The target is a sigma factor from Streptosporangiaceae, or possibly one domain of it. Its site combines arginine-rich helical surface with a short, partly acidic loop. The binder is an antibody Fv.

Target sequence: MSGVEHDFGAFVAARATSLLRVAYLACGDETEAEDLLQTALERTYRKWDRVDHDNPEPYVRRVIVNAAISRARRRAVLSIVPMHSPPERPARGGGPG

Starting binder: VH: EVKLEESGGGLVQPGGSMKLSCVASGFDLSLVDKNWVRQSPEKGLEWVAEIYYKSSKWVTYYAESVKGRFTISSDKSKRSVYLQMNNLRAEDTGIYFCSLKEDIYGYWGQGTLVTVSS VL: QAVVTQESALTTSPGETVTLTCRSSTGAVTTRHDANWVQEKPDHLFTGLIGGTSDRMPGVPARFSGSLIGDKAALTITGAQTDDEAIYFCALSYKKTWVFGGGTKLTVL

Numbering is sequential along each chain. H: and L: mark the binder's heavy and light chains, and unprefixed residues are the target's. All structures and binding effects here are computational predictions, not measurements. Each mutant is compared with the parent sequence, the best design so far, which changes only where stated.

## Mutant 1

Could D to N at H:33, S to P at H:56 and G to N at L:52 weaken the interaction?

Yes, they likely weaken it. In the parent, H:D33 in CDR-H1 forms salt bridges with K47 and R50, H:S56 in CDR-H2 hydrogen-bonds to D54, and L:G52 grazes R46. The mutant cannot be placed reliably, so the cause stays open.

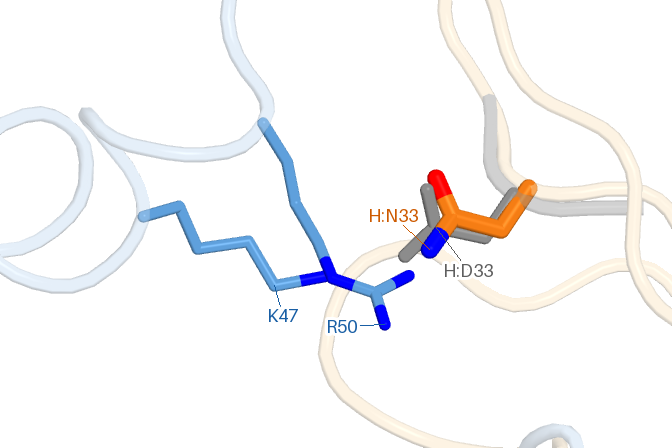
D to N at H:33 near K47 and R50, overlaid on the parent's pose, with the old side chain gray, the new orange and target residues blue. Throughout, dashed lines are the polar contacts of just the one model drawn; the text follows the consensus of the predictions, so the two can differ.

## Mutant 2

Suppose D to Q at H:33 and R to M at L:32 were present. Would this become a poorer binder?

No, a better one is predicted, and it becomes the parent. H:Q33 trades the salt bridges for a hydrogen bond to K47 and packing on R50. L:M32 brushes R46, where arginine made no steady contact. As the pose shifts, H:Y61 reaches R50 and H:D103 hydrogen-bonds to N66. Either swap could be responsible.

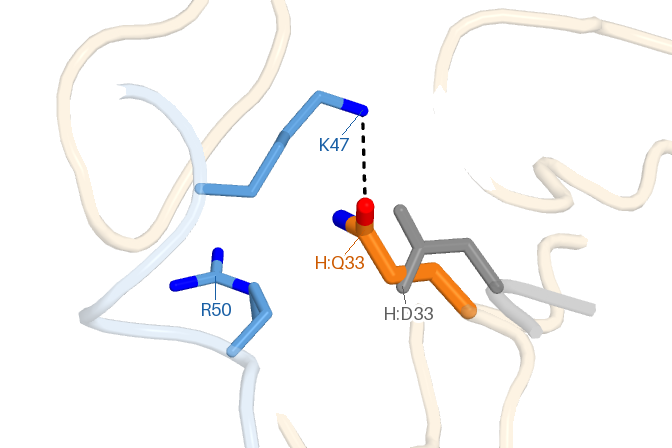
D to Q at H:33, with K47 and R50.

## Mutant 3

Is a mutant with L to Y at H:31 and S to L at H:55 worth ordering?

No, predicted binding drops sharply, and no dependable pose emerges. H:L31 packs on P58 and Y59, while H:S55's backbone bonds to D52. Extra bulk may fit poorly at either spot.

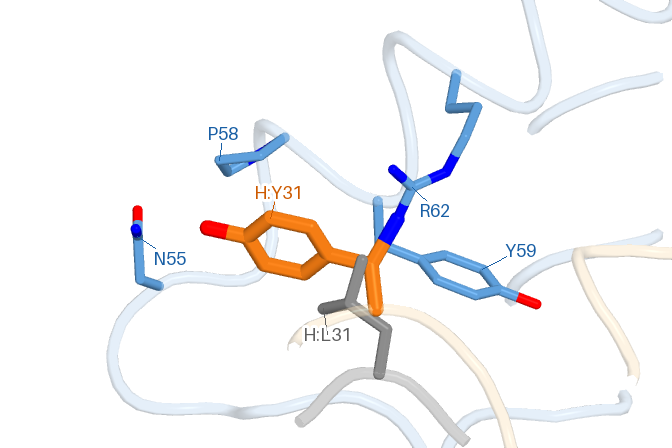
L to Y at H:31, with P58, Y59 and R62.

## Mutant 4

Could Y to Q at H:52 and R to Y at L:56 weaken the interaction?

Yes, they probably do. L:Y56 replaces a like-charge approach to R74 with packing, which looks helpful. H:Q52 still meets R50, but H:Y61 loses it. An aromatic ring may support arginine's flat end better than an amide does.

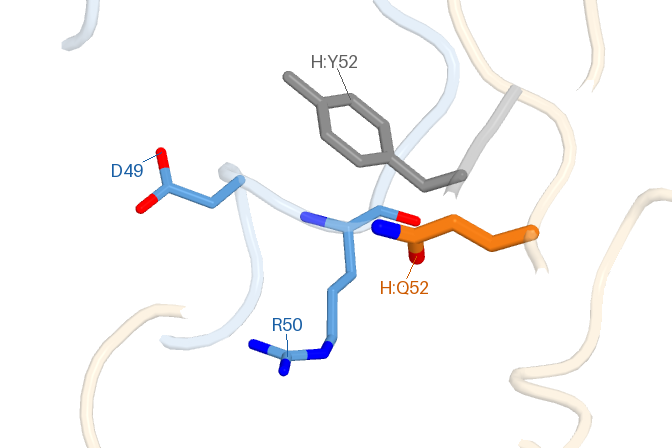
Y to Q at H:52, with D49 and R50.

## Mutant 5

Suppose CDR-H3 carried E to D at H:102 and Y to E at H:105. Would binding suffer?

Yes, badly, by prediction, and the pose becomes uncertain. H:E102 forms a salt bridge with R62, and H:Y105 packs on N66. Aspartate may fall short, and glutamate lacks the ring's surface.

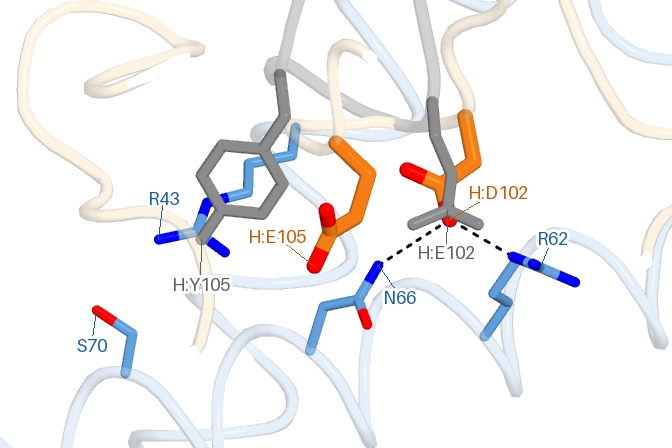
E to D at H:102 and Y to E at H:105, with R62 and N66.

## Mutant 6

Does Y to S at H:52 alone bind better or worse?

Far worse in the prediction, with no trustworthy pose. This single swap shows that the position matters: serine is presumably too small to replace the ring against R50.

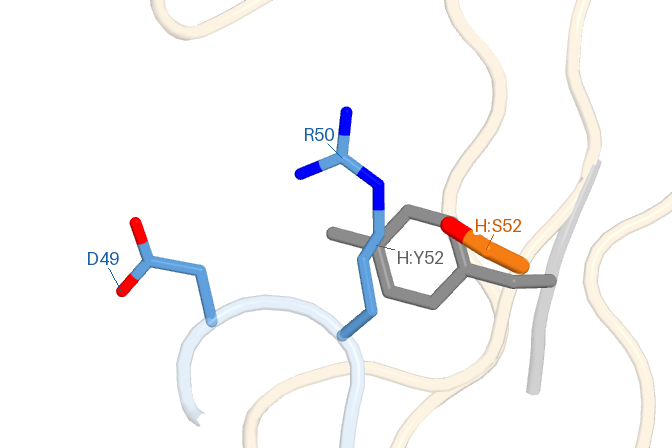
Y to S at H:52, overlaid on the parent's pose, with D49 and R50.

## Mutant 7

Could Y to K at H:53 and S to N at H:55 weaken the interaction?

Unlikely; they should strengthen it, and both enter the parent. H:K53 gives up tyrosine's packing on D52 for light contact with R50, V51 and D52. H:N55 keeps the backbone bond to D52, and H:S56 adds another. That extra bond may explain the gain.

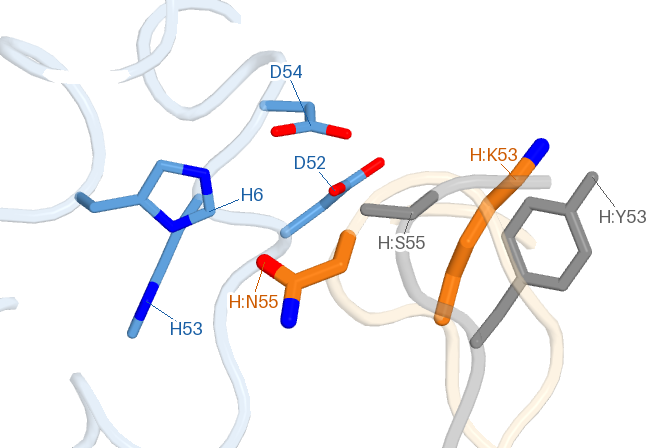
Y to K at H:53 and S to N at H:55, with D52, H53 and D54.

## Mutant 8

Suppose Y to K at H:105 and K to H at L:96 were present. Would this be a poorer binder?

Yes, a much poorer one is expected. The pose moves, and H:K105 only skims N66, where tyrosine packed. L:96 grazes R50 either way. Losing the ring seems the likelier cause.

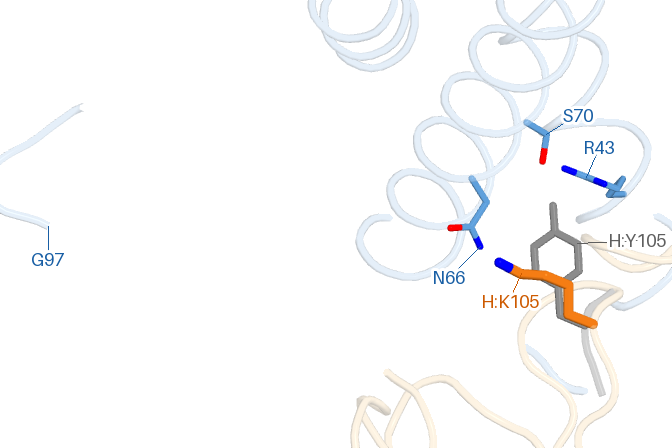
Y to K at H:105, with R43, N66 and S70.

## Mutant 9

Is Y to F at H:52 one to order?

Yes, predicted binding improves, making this the parent. Phenylalanine still packs on R50, in a shifted pose. The ring apparently suffices, though the contacts do not reveal why removing the hydroxyl helps.

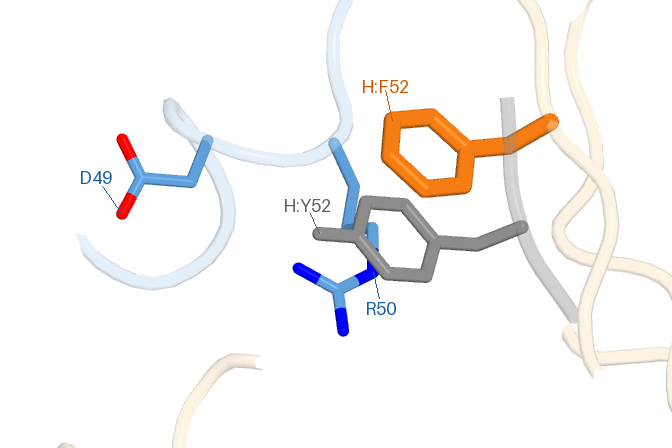
Y to F at H:52, with D49 and R50.

## Mutant 10

Could D to F at H:103 and K to R at L:95 weaken the interaction?

Yes, likely by a lot. H:D103 forms a salt bridge with R43, hydrogen-bonds to K47 and N66, and packs on V63. Phenylalanine offers only packing, on Y59, V63 and N66, while the pose shifts and H:Y105 leaves N66. L:95 keeps its backbone bond to R50, so the lost polar network is the main suspect.

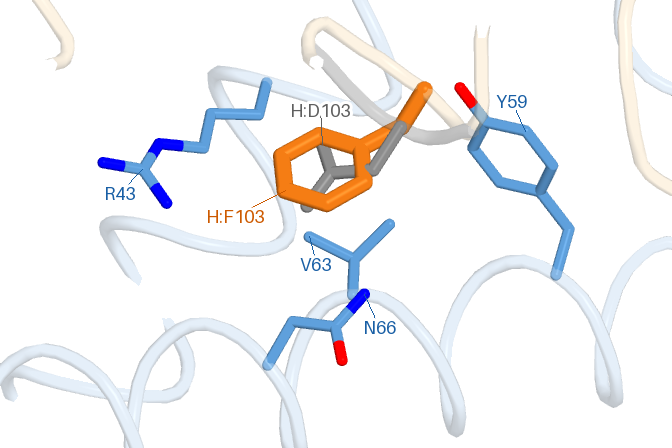
D to F at H:103, with R43, Y59, V63 and N66.

## Mutant 11

Suppose K to E at H:54 and D to I at L:55 were present. Would binding suffer?

Yes, a steep fall is predicted, without a reliable pose. Each swap removes a salt bridge: H:K54's with D49 and L:D55's with R46. Glutamate may also repel D49.

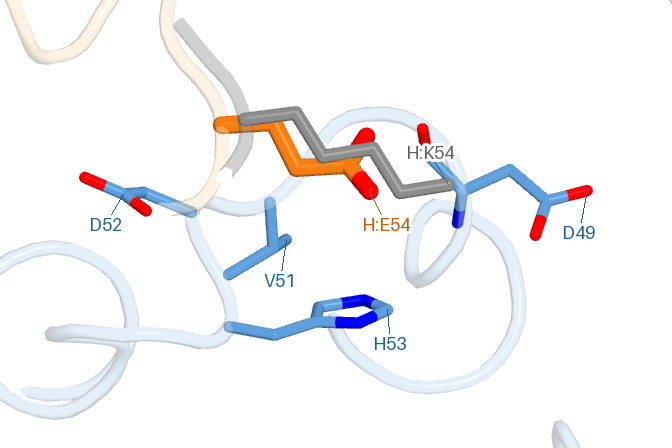
K to E at H:54, overlaid on the parent's pose, with D49 and D52.

## Mutant 12

Would F to V at H:52, N to G at H:55 and S to G at H:56 bind better or worse?

Much worse, as modelled. Valine still touches R50 and both glycines keep backbone bonds to D52, but H:56 loses its bond to D54. The pose shifts, separating L:D55 from R46. A missing ring and a floppier CDR-H2 could both contribute.

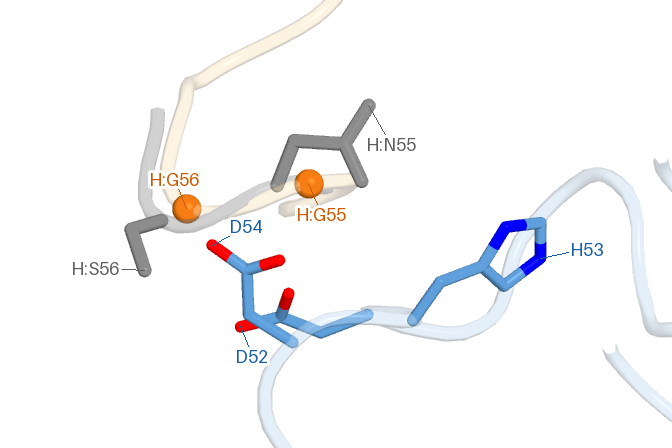
N to G at H:55 and S to G at H:56, with D52 and D54.

## Mutant 13

Could K to Y at H:53 and D to E at L:55 weaken the interaction?

Unlikely; it should stay similar, and the parent stands. Tyrosine packs on D52, as lysine does by now, and L:55's salt bridge moves from R46 to R74. In the shifted pose, H:K54 and H:N55 reach the target's H53, while H:S56 loses its bond to D52. These changes may cancel.

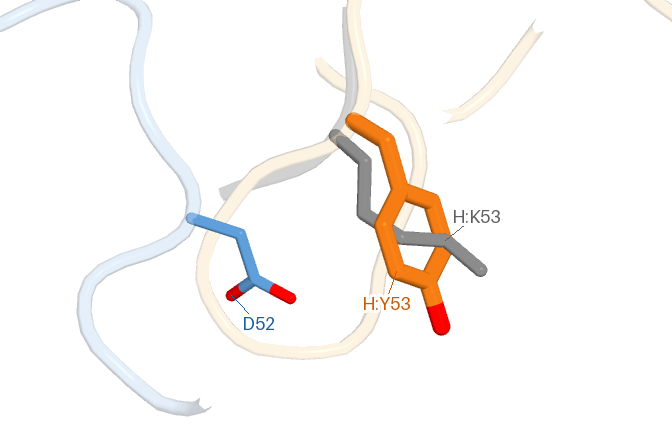
K to Y at H:53, with D52.

## Mutant 14

Suppose Q to Y at H:33 and D to Q at H:103 were present. Would this be a poorer binder?

Yes, far poorer by prediction, with no settled pose. Tyrosine may crowd the spot where H:Q33 meets K47 and R50, and H:Q103 lacks the charge to pair with R43.

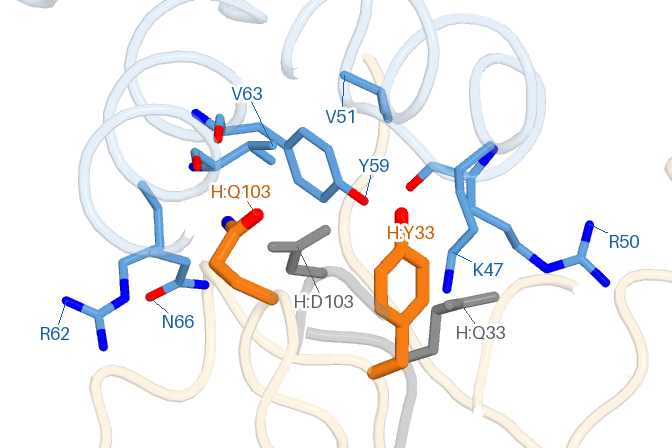
Q to Y at H:33 and D to Q at H:103, overlaid on the parent's pose, with K47, R50, V63 and N66.

## Mutant 15

Is a mutant with I to V at H:104, T to K at L:31 and D to E at L:55 worth ordering?

Yes, predicted binding improves, and it becomes the parent. As the pose shifts, H:V104 stays on R43, and L:E55 leaves R46 to pack and form a salt bridge with R43. L:K31 packs on R46, which threonine merely brushed, despite their like charges. Closer packing may explain the gain, but no swap is isolated.

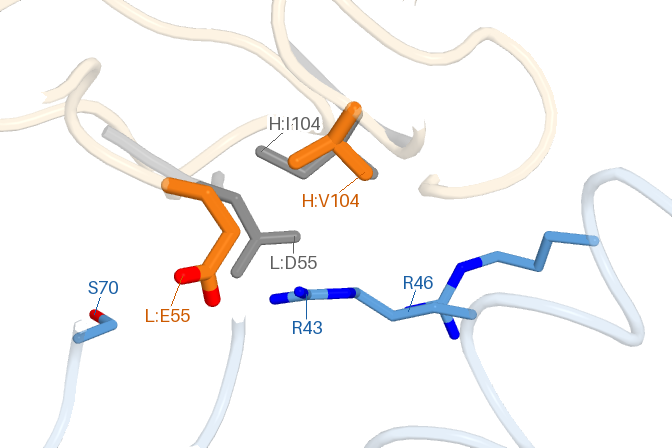
I to V at H:104 and D to E at L:55, with R43 and R46.

## Mutant 16

Could F to N at H:52 and K to T at L:95 weaken the interaction?

Yes, they likely do. Both positions still contact R50, and L:Y94 adds a backbone bond to it. However, H:Y61 loses R50 and H:Q33 loses its bond to K47. The missing ring is again a plausible cause.

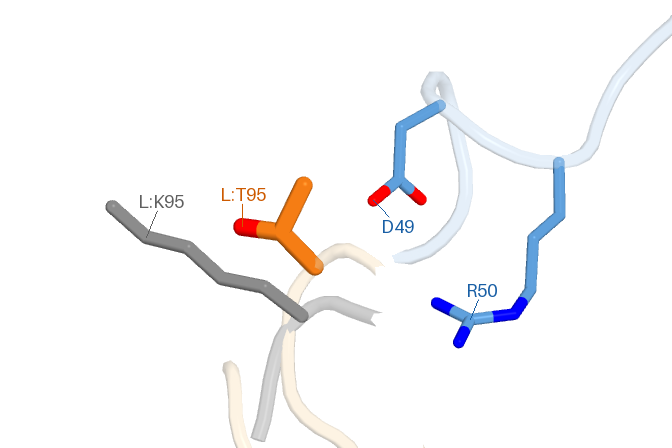
K to T at L:95, with D49 and R50.

## Mutant 17

Suppose K to S at L:95 were the only swap. Would this be a poorer binder?

No, it is predicted to be about as good, and the parent stays. The bond to R50 comes from the backbone, which serine also supplies. This hints that H:52 drove the previous loss.

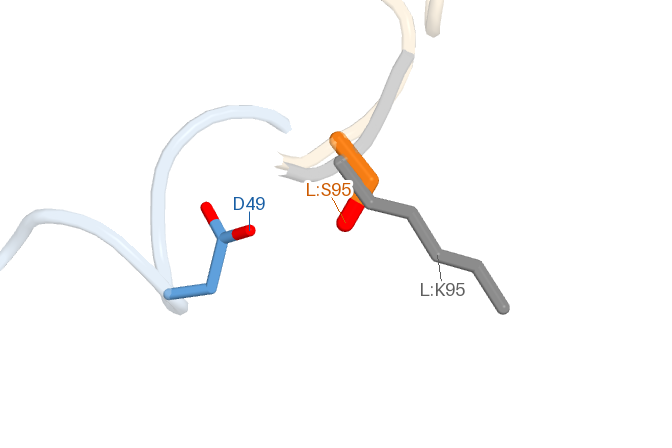
K to S at L:95, with D49.

## Mutant 18

Would K to F at H:54 and N to K at H:55 bind better or worse?

Much worse, by prediction, and the pose is unresolved. In the parent, H:K54 lies against D49 and H:N55's backbone bonds to D52. Phenylalanine cannot complement D49's charge, and lysine may be too long at H:55.

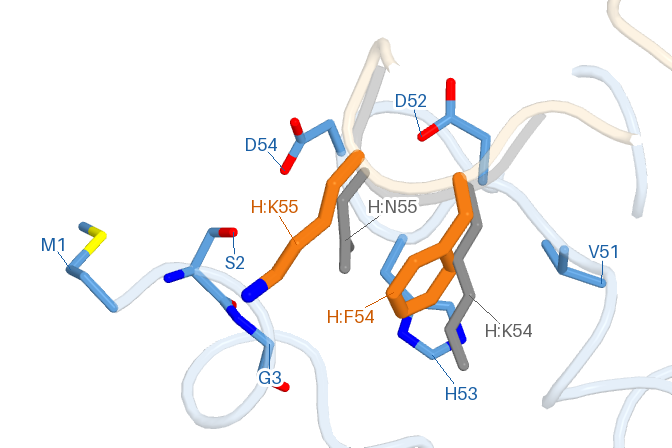
K to F at H:54 and N to K at H:55, overlaid on the parent's pose, with D52, H53 and D54.

## What does this target want?

Mutant 15 is the best overall, with a confidently modelled interface and far better predicted binding than the start. It carries H:Q33, H:F52, H:K53, H:N55, H:V104, L:K31, L:M32 and L:E55.

Final binder: VH: EVKLEESGGGLVQPGGSMKLSCVASGFDLSLVQKNWVRQSPEKGLEWVAEIFKKNSKWVTYYAESVKGRFTISSDKSKRSVYLQMNNLRAEDTGIYFCSLKEDVYGYWGQGTLVTVSS VL: QAVVTQESALTTSPGETVTLTCRSSTGAVTKMHDANWVQEKPDHLFTGLIGGTSERMPGVPARFSGSLIGDKAALTITGAQTDDEAIYFCALSYKKTWVFGGGTKLTVL

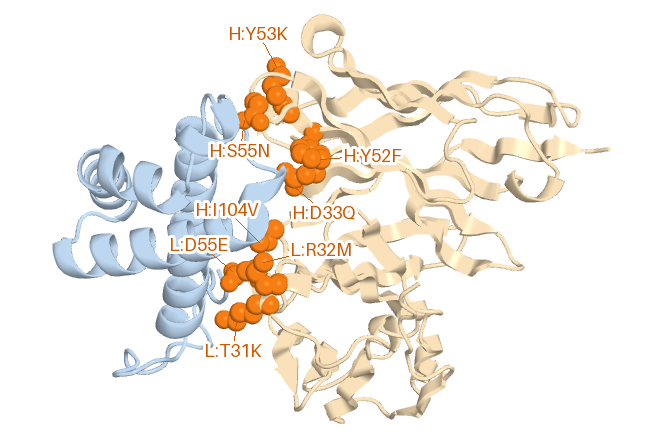
The final complex, with the target pale blue, the binder pale orange and changed side chains as orange spheres.

The predictions most clearly favor an aromatic ring at H:52, preferably phenylalanine, against R50, which H:Q33, H:E50 and H:Y61 also surround. Mostly from combined swaps, they favor acids facing the helical arginines: H:E102 for R62, and H:D103 and L:E55 for R43. They also favor hydrophobic H:L31 on P58 and Y59, aromatic H:Y105 on N66, lysine at H:54 beside D49, and compact polar residues at H:55 and H:56 along D52 and D54.

H:53 and L:95 appear more tolerant. The changes to avoid, by these predictions, are removing the rings at H:52 or H:105, neutralizing H:103, stripping H:54's positive charge, and adding large side chains at H:31, H:33 or H:55.